# A nanobody against the helix and edge strand of SRP19

The surface this nanobody covers on the signal recognition particle 19 kDa protein (SRP19) of *Thermofilum pendens* consists of a helix, the β-strand beside it and the adjoining loops. Hydrophobic side chains lie between helix and strand, with charged ones around the rim. Every structure here is computed, and each verdict on binding comes from a prediction about the interface rather than a measurement.

Target sequence: MLKKNGFIVWPVYFDSTKPRKWRRVPRKLAVEKPTLSEIVEAVKREGFSFTVEENAKHPAYWYEVQGRVIVQANVKKSVLLKKIAENLQKIRAEQSSKRRR

Starting nanobody: QVQLVETGGGLVQPGGSLRLSCTASGFTFSSYDMNWVRQAPGKGLEWLSGIDEKYNGISYADSVKGRFTISRDNAKNTLYLQMNSLQPDDTAVYFCARSDRFITSDQIGKLDYWGQGTQVTVSS

Predicted complex (target, then binder):
Amino acid sequence: MLKKNGFIVWPVYFDSTKPRKWRRVPRKLAVEKPTLSEIVEAVKREGFSFTVEENAKHPAYWYEVQGRVIVQANVKKSVLLKKIAENLQKIRAEQSSKRRR
Amino acid sequence: QVQLVETGGGLVQPGGSLRLSCTASGFTFSSYDMNWVRQAPGKGLEWLSGIDEKYNGISYADSVKGRFTISRDNAKNTLYLQMNSLQPDDTAVYFCARSDRFITSDQIGKLDYWGQGTQVTVSS
């Protein structure tokens, strides 16, 4: 059961490969095919409470299990999403420096 | 050196409850995320639940959501799993395990230290 006052956050919100209709941040702030675990780490860095629903399916992409994070935040959803997007950029940069091929 | 010791397992009838504990030593417990995993007889490992170091993040596998509750007490270096409405297919060895990040069920390989496990048997 979803918690009262939680913001639903889907990975597709930050996916640079998706059209603006489903992406909730500018493409410049998005990353290619963000994973649920990357979203979780990005949310955790902000210190908000959260619950992970790893088997949730996004309505537009029901054929794909995407998972989602329910975030208890005291800011507007748009501010939360921008914070998450910025953290995703940092997480991807950290991964590139540690796991290069 | 890192140690995780599970207690609280045992034999319980279907519909019953058990509370598992995992006592940690040899590391700063409050700096790590903690997880429960189980292995049923003849089966692979199944991640069940995780809780972050600051009590902020929680996740459950669908198979236990609504029946199991993860919690932790950083002052006592202890992780808990309250298990309600137990059924025979919950019979397994239950492990606590540490991670340096909040994981999902497909990331069991990110669990770096494991306890020895405690047996839970749900039977008539």
């Amino acid at each position: 059961m979803l918690k009262k006052n939680g913001f639903i956050v889907w990975p597709v919100y930050f996916d640079s490969t998706k059209p603006r209709k489903w992406r909730r941040v500018p493409r410049k702030l998005a990353v290619e095919k963000p994973t649920l675990s990357e979203i979780v780490e990005a949310v955790k860095r902000e210190g908000f409470s959260f619950t992970v629903e790893e088997n949730a399916k996004h309505p537009a992409y029901w054929y794909e299990v995407q998972g989602r994070v329910i975030v208890q935040a005291n800011v507007k959803k748009s501010v939360l999403l921008k914070k998450i997007a910025e953290n995703l950029q940092k997480i991807r940069a950290e991964q590139s420096s540690k796991r290069r091929r | 050196q890192v140690q995780l010791v599970e207690t609280g397992g045992g034999l319980v009838q279907p519909g019953g409850s058990l509370r598992l504990s995992c006592t940690a030593s040899g590391f700063t417990f409050s700096s790590y995320d903690m997880n429960w995993v189980r292995q049923a007889p003849g089966k692979g490992l199944e991640w069940l639940s995780g809780i972050d170091e600051k009590y902020n993040g929680i996740s459950y596998a669908d198979s236990v959501k609504g029946r199991f509750t993860i919690s932790r007490d950083n002052a006592k270096n202890t992780l808990y799993l309250q298990m309600n409405s137990l059924q025979p297919d919950d019979t397994a060895v239950y492990f606590c395990a540490r991670s340096d990040r909040f994981i999902t069920s497909d990331q069991i390989g990110k669990l770096d230290y494991w306890g020895q496990g405690t047996q839970v048997t749900v039977s008539s």

Numbering runs sequentially along each chain and follows no antibody scheme. In the starting model, CDR2 residues Asn56 and Ile58 pair their backbones with the target strand at Phe50 and Val52. Binder Asp33 and Glu53 form salt bridges with target Lys44. From CDR3, Phe102 rests on target Val40, Phe50 and Val52, while Thr104 and Ser105 meet target Glu54. Each candidate is compared with the parent sequence, meaning the best design up to that point.

## The CDR2 strand

The mutation p.Ile58Thr gives a predicted loss. Binder Ile58 hydrogen-bonds through its backbone to target Phe50 and Val52, whereas the threonine variant cannot be placed reliably on the target. Threonine offers the same backbone groups, so those bonds do not explain the result. The parent stays unchanged.

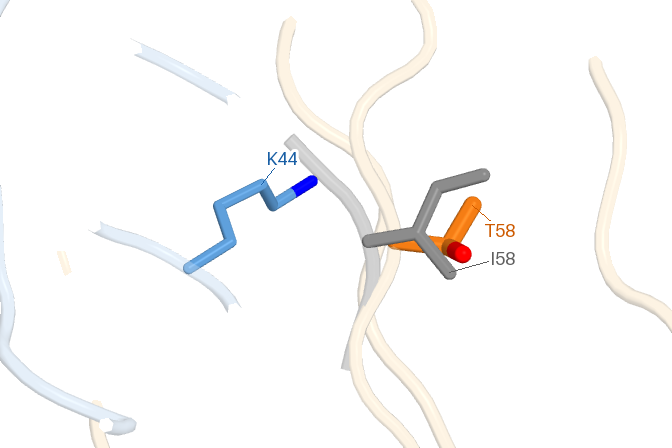
The p.Ile58Thr site with the old binder laid onto the new pose, showing the old side chain in gray, the new one in orange and target Lys44 in blue. Here and below, any dashes link polar atoms that lie close in one sampled model; the text follows the consensus of the predictions, so the two can differ.

Combining p.Tyr55Gly with p.Ile58Thr produces a large predicted gain, and this candidate becomes the parent sequence. Neither tyrosine nor glycine at binder position 55 has a lasting target contact, and Thr58 makes the same backbone pairing as isoleucine. Binder Asp52 now lies against target Phe50, which Phe102 leaves. Since threonine alone is unfavorable, Gly55 makes the difference in this background, perhaps by allowing a CDR2 turn that is strained with tyrosine.

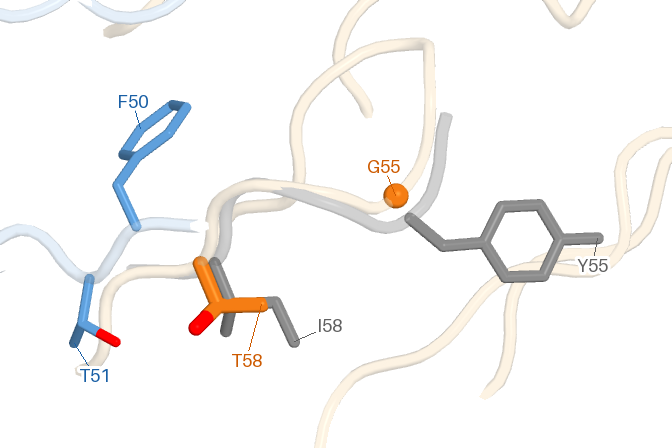
The p.Tyr55Gly and p.Ile58Thr mutations, with target Phe50 and Thr51.

## CDR2 and CDR3 over the hydrophobic patch

With p.Ser59Ile and p.Phe102Leu, the result is probably a predicted loss, and neither is kept. In CDR2, Ile59 leans on target Val52 as serine does. In CDR3, Leu102 retains target Val40 but exchanges Val52 for Phe50. Binder Lys65 gains a salt bridge to target Glu53, while binder Asp52 loses Phe50. Leucine may cover the patch less well than an aromatic ring, though the two mutations cannot be separated.

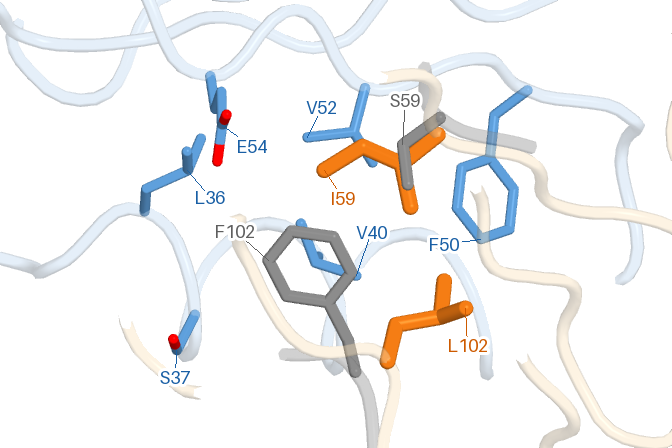
The p.Ser59Ile and p.Phe102Leu mutations, with target residues including Val40, Phe50 and Val52.

For p.Gly57Ala, the outcome is a large predicted loss. The parent's Gly57, within the paired stretch of CDR2, only grazes target Phe50, yet adding a methyl group leaves no convincing model of the complex. There may be no room for a side chain, or the backbone may need angles that only glycine adopts easily. Glycine stays.

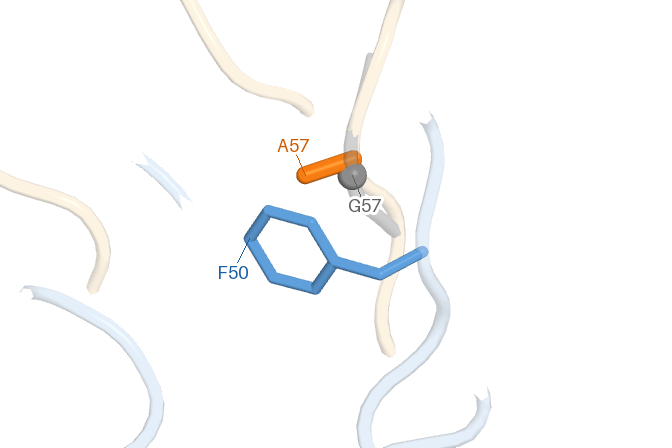
The p.Gly57Ala mutation, with target Phe50.

Together, the CDR3 mutations p.Phe102Trp and p.Gln107Asn bring a predicted gain, and both are carried forward. Trp102 keeps the packing against target Val40 and Val52 and adds backbone-mediated hydrogen bonding with Ser37 and Glu41 on the helix. Gln107 brushes target Ser37, while Asn107 has no consistent partner. Binder Asp33 also ends up near target Glu41, a potentially repulsive pairing. The contacts suggest that the larger indole seats CDR3 better between helix and strand, but a contribution from Asn107 remains possible.

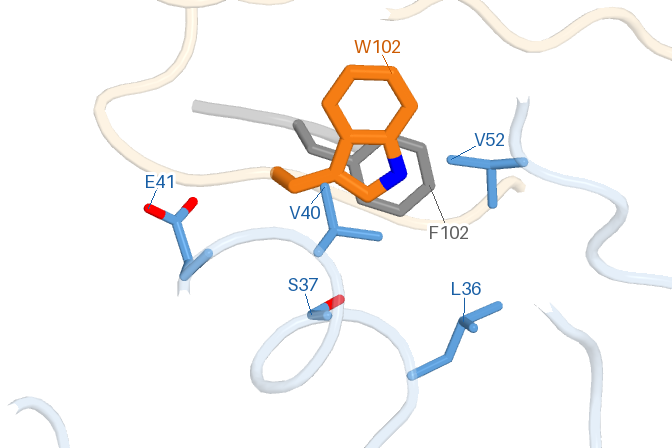
The p.Phe102Trp mutation, with target Leu36, Ser37, Val40, Glu41 and Val52.

A candidate carrying p.Asp52Val and p.Gly57Trp shows a large predicted loss and is set aside. In the parent, binder Asp52 sits against target Lys44 and Phe50, with Gly57 just reaching the latter. The mutant has no dependable binding arrangement. Valine removes a carboxylate near a lysine, and tryptophan puts bulk where even alanine is poorly tolerated, so either could contribute.

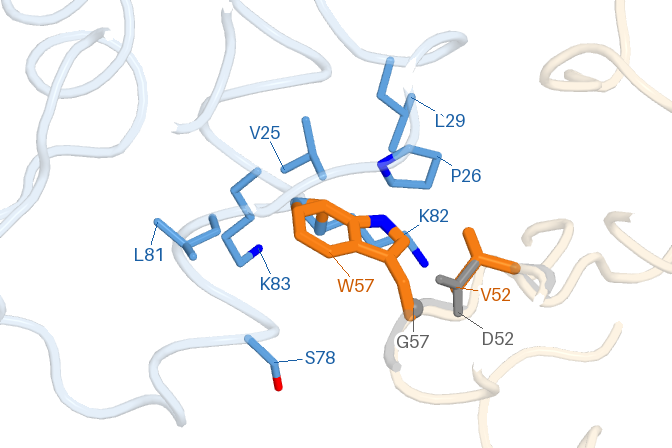
The p.Asp52Val and p.Gly57Trp sites with the old binder laid onto the new pose, alongside target residues including Val25, Pro26, Leu29 and Lys82.

## The CDR3 loop and its neighbors

Introducing p.Ser105Arg leaves predicted binding essentially unchanged, so the parent keeps serine. Binder Ser105 hydrogen-bonds to target Glu54 through both backbone and side chain. Arginine preserves the backbone bond, lies along Glu54 and hydrogen-bonds to target Asn55, while binder framework residue Trp47 also meets Glu54. No salt bridge appears despite the opposite charges, and the new contacts seem only to offset the lost hydroxyl bond.

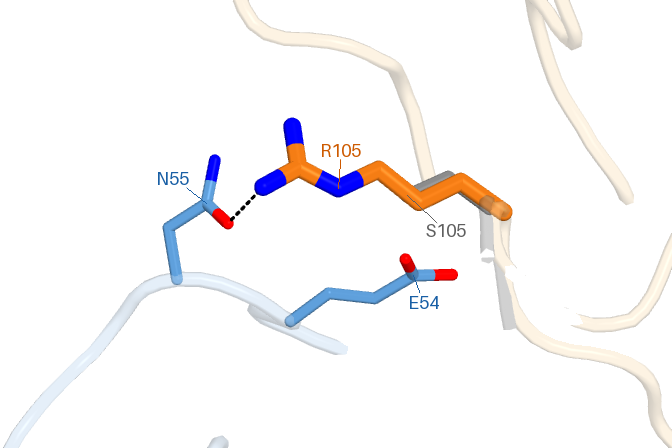
The p.Ser105Arg mutation, with target Glu54 and Asn55.

Pairing p.Arg101Lys with p.Trp102Phe leads to a large predicted loss, and the parent stands. Binder Arg101 has only a glancing contact with target Glu41, and lysine has no stable one. Phe102 covers target Val40 and Phe50 but lacks the hydrogen bonds to the helix. Binder Thr104 picks up target Val52, while Ser59 loses its bond to that residue's backbone and binder Asp52 leaves Phe50. Removing tryptophan looks the likelier cause, although it is not tested alone.

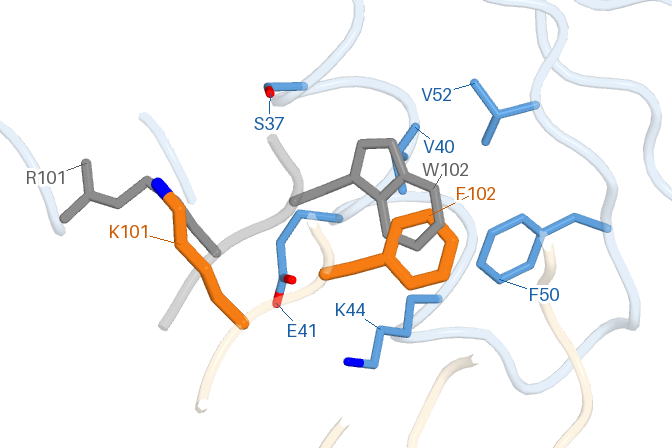
The p.Arg101Lys and p.Trp102Phe mutations, with target Ser37, Val40, Glu41, Lys44, Phe50 and Val52.

When p.Gly57Ala accompanies p.Trp102Phe, the predicted loss is large and neither is retained. The parent's light Gly57 contact with target Phe50 and its Trp102 contacts across helix and strand give way to an uncertain placement of the whole nanobody. Alanine alone has that effect in an earlier parent, so this says little about phenylalanine.

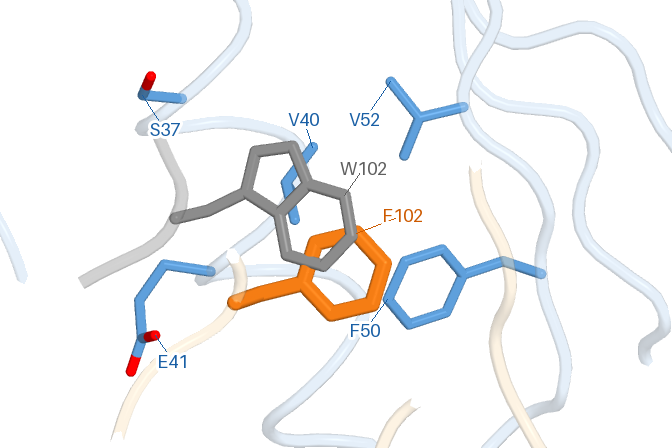
The p.Trp102Phe mutation, with target Ser37, Val40, Glu41, Phe50 and Val52.

## Around target Lys44

Shortening a CDR2 side chain with p.Glu53Asp yields a predicted gain, and Asp53 joins the parent sequence. Binder Glu53 forms a salt bridge with target Lys44, whereas aspartate, one methylene shorter, scarcely reaches it. The contacts do not account for the improvement. A less flexible acid might suit the loop, but that is conjecture.

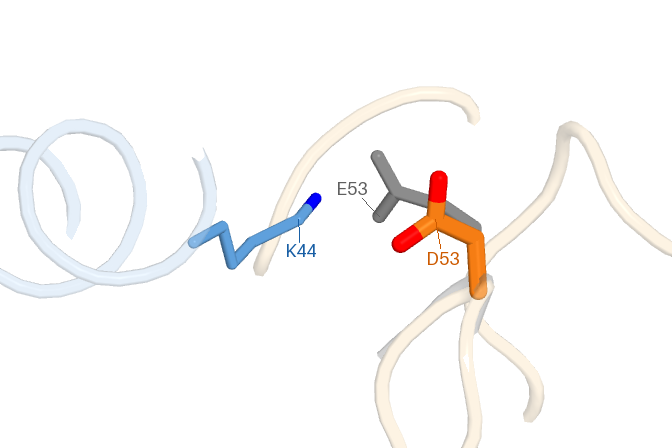
The p.Glu53Asp mutation, with target Lys44.

The combination of p.Gly57Ala and p.Arg101Tyr comes out as a large predicted loss and is dropped. In the parent, Arg101 skims target Glu41 and Lys44, and Gly57 skims Phe50. The mutant's position is too uncertain for its contacts to be read. Alanine could explain the whole effect, leaving the tolerance for Tyr101 unknown.

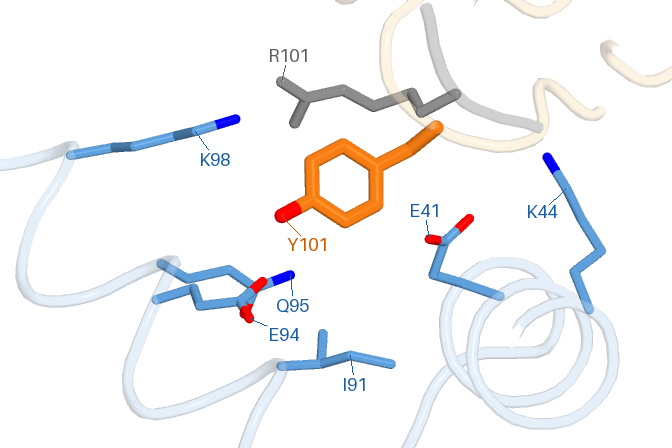
The p.Arg101Tyr mutation, with target Glu41, Lys44, Ile91, Glu94, Gln95 and Lys98.

## Along target Phe50 and Val52

On its own, p.Gly57Ile causes a large predicted loss and is not kept. Glycine's marginal contact with target Phe50 is replaced by no trustworthy interface at all. A hydrophobic group might seem a natural neighbor for that ring, but a β-branched side chain presumably crowds or distorts the paired strands.

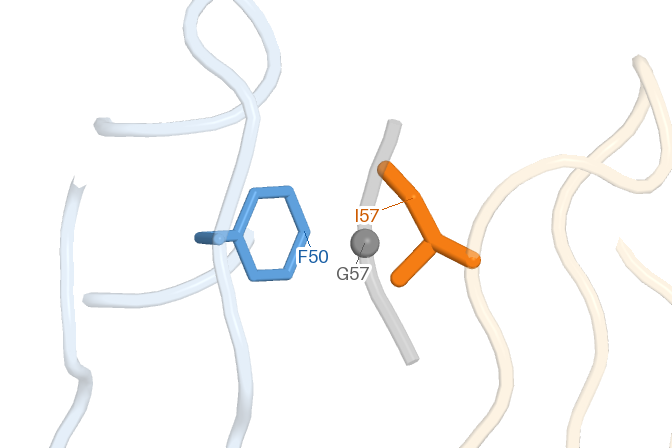
The p.Gly57Ile mutation, with target Phe50.

Restoring two starting residues through p.Thr58Ile and p.Trp102Phe results in a large predicted loss, so the parent holds. Ile58 maintains the backbone pairing, and Phe102 contacts target Val40, Phe50 and Val52 but gives up the helix hydrogen bonds. Binder Ser59 stops packing against Val52, and binder Asp62 loses its bond to target Asn55.

Some changes look favorable: binder Asp53 forms a salt bridge with target Lys44, binder Thr104 hydrogen-bonds to target Glu54, and binder Asp33 is no longer close to target Glu41. They apparently do not compensate. The result fits a preference for Trp102 without separating it from position 58.

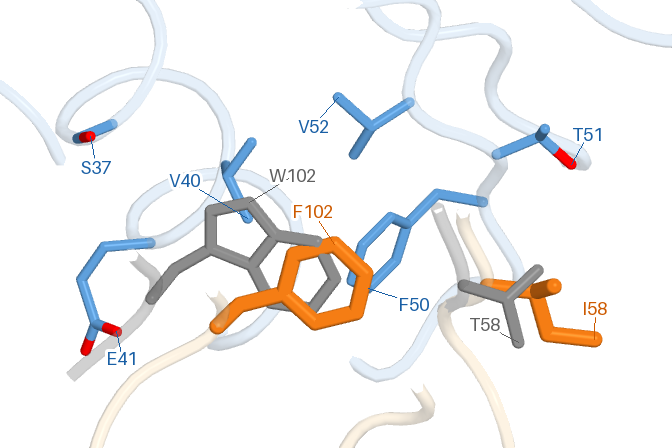
The p.Thr58Ile and p.Trp102Phe mutations, with target Ser37, Val40, Glu41, Phe50, Thr51 and Val52.

The single mutation p.Gly57Trp registers a large predicted loss and is discarded. Where glycine lightly meets target Phe50, an indole could in principle stack on the ring, but no credible complex emerges. Tryptophan here is therefore disruptive even with binder Asp52 intact.

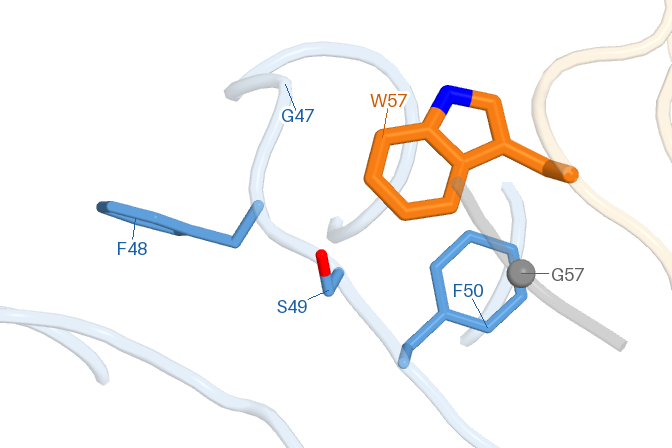
The p.Gly57Trp mutation, with target Gly47, Phe48, Ser49 and Phe50.

Applied to the current parent, p.Gly57Ala gives a large predicted loss, and glycine remains. Gly57 still only just reaches target Phe50, and the alanine variant again finds no well-defined seat. The mutations accepted since its earlier test evidently do not relieve the constraint here.

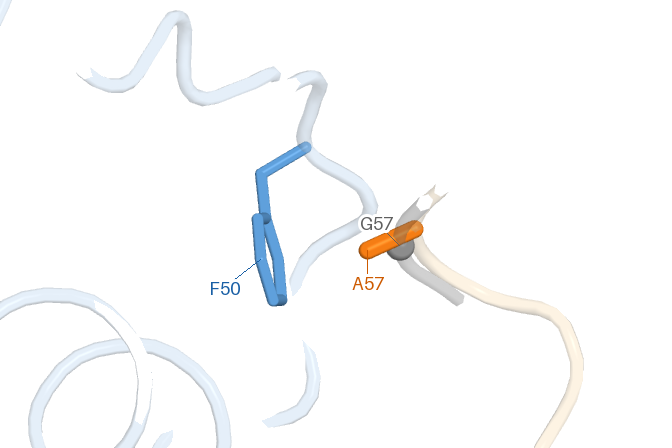
The p.Gly57Ala mutation, shown with target Phe50.

## The whole interface

The best design carries p.Glu53Asp, p.Tyr55Gly, p.Ile58Thr, p.Phe102Trp and p.Gln107Asn. It shows a large predicted gain over the start, and its interface is modelled with confidence.

Final nanobody: QVQLVETGGGLVQPGGSLRLSCTASGFTFSSYDMNWVRQAPGKGLEWLSGIDDKGNGTSYADSVKGRFTISRDNAKNTLYLQMNSLQPDDTAVYFCARSDRWITSDNIGKLDYWGQGTQVTVSS

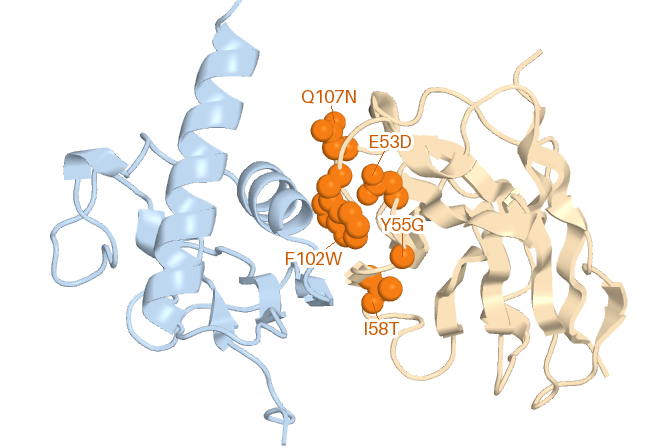
The final complex, with the target in pale blue, the binder in pale orange and the side chains that differ from the start as orange spheres.

The predictions favor a binder whose CDR2 backbone, at positions 56 and 58, pairs with target Phe50 and Val52, supported by binder Asp52 and Ser59. They call for glycine at 57, where alanine, isoleucine and tryptophan each bring a large predicted loss. Glycine is also preferred to tyrosine at 55 when Thr58 is present, although threonine itself has no demonstrated advantage.

Over target Val40 and Val52, the favored designs carry Trp102, which combines hydrophobic packing with backbone-mediated bonds to the helix. Smaller residues there appear less suitable, with the caveat that position 102 never changes alone.

At the rim, the preferred model places binder Asp33 against target Lys44, binder Asp62 against target Asn55, and binder Thr104 and Ser105 against target Glu54. Arginine serves about as well as serine at 105, and aspartate is preferred to glutamate at binder position 53 despite the lost salt bridge. The predictions argue against combining Tyr55 with Thr58, more tentatively against shrinking Trp102, and most consistently against adding a side chain at position 57.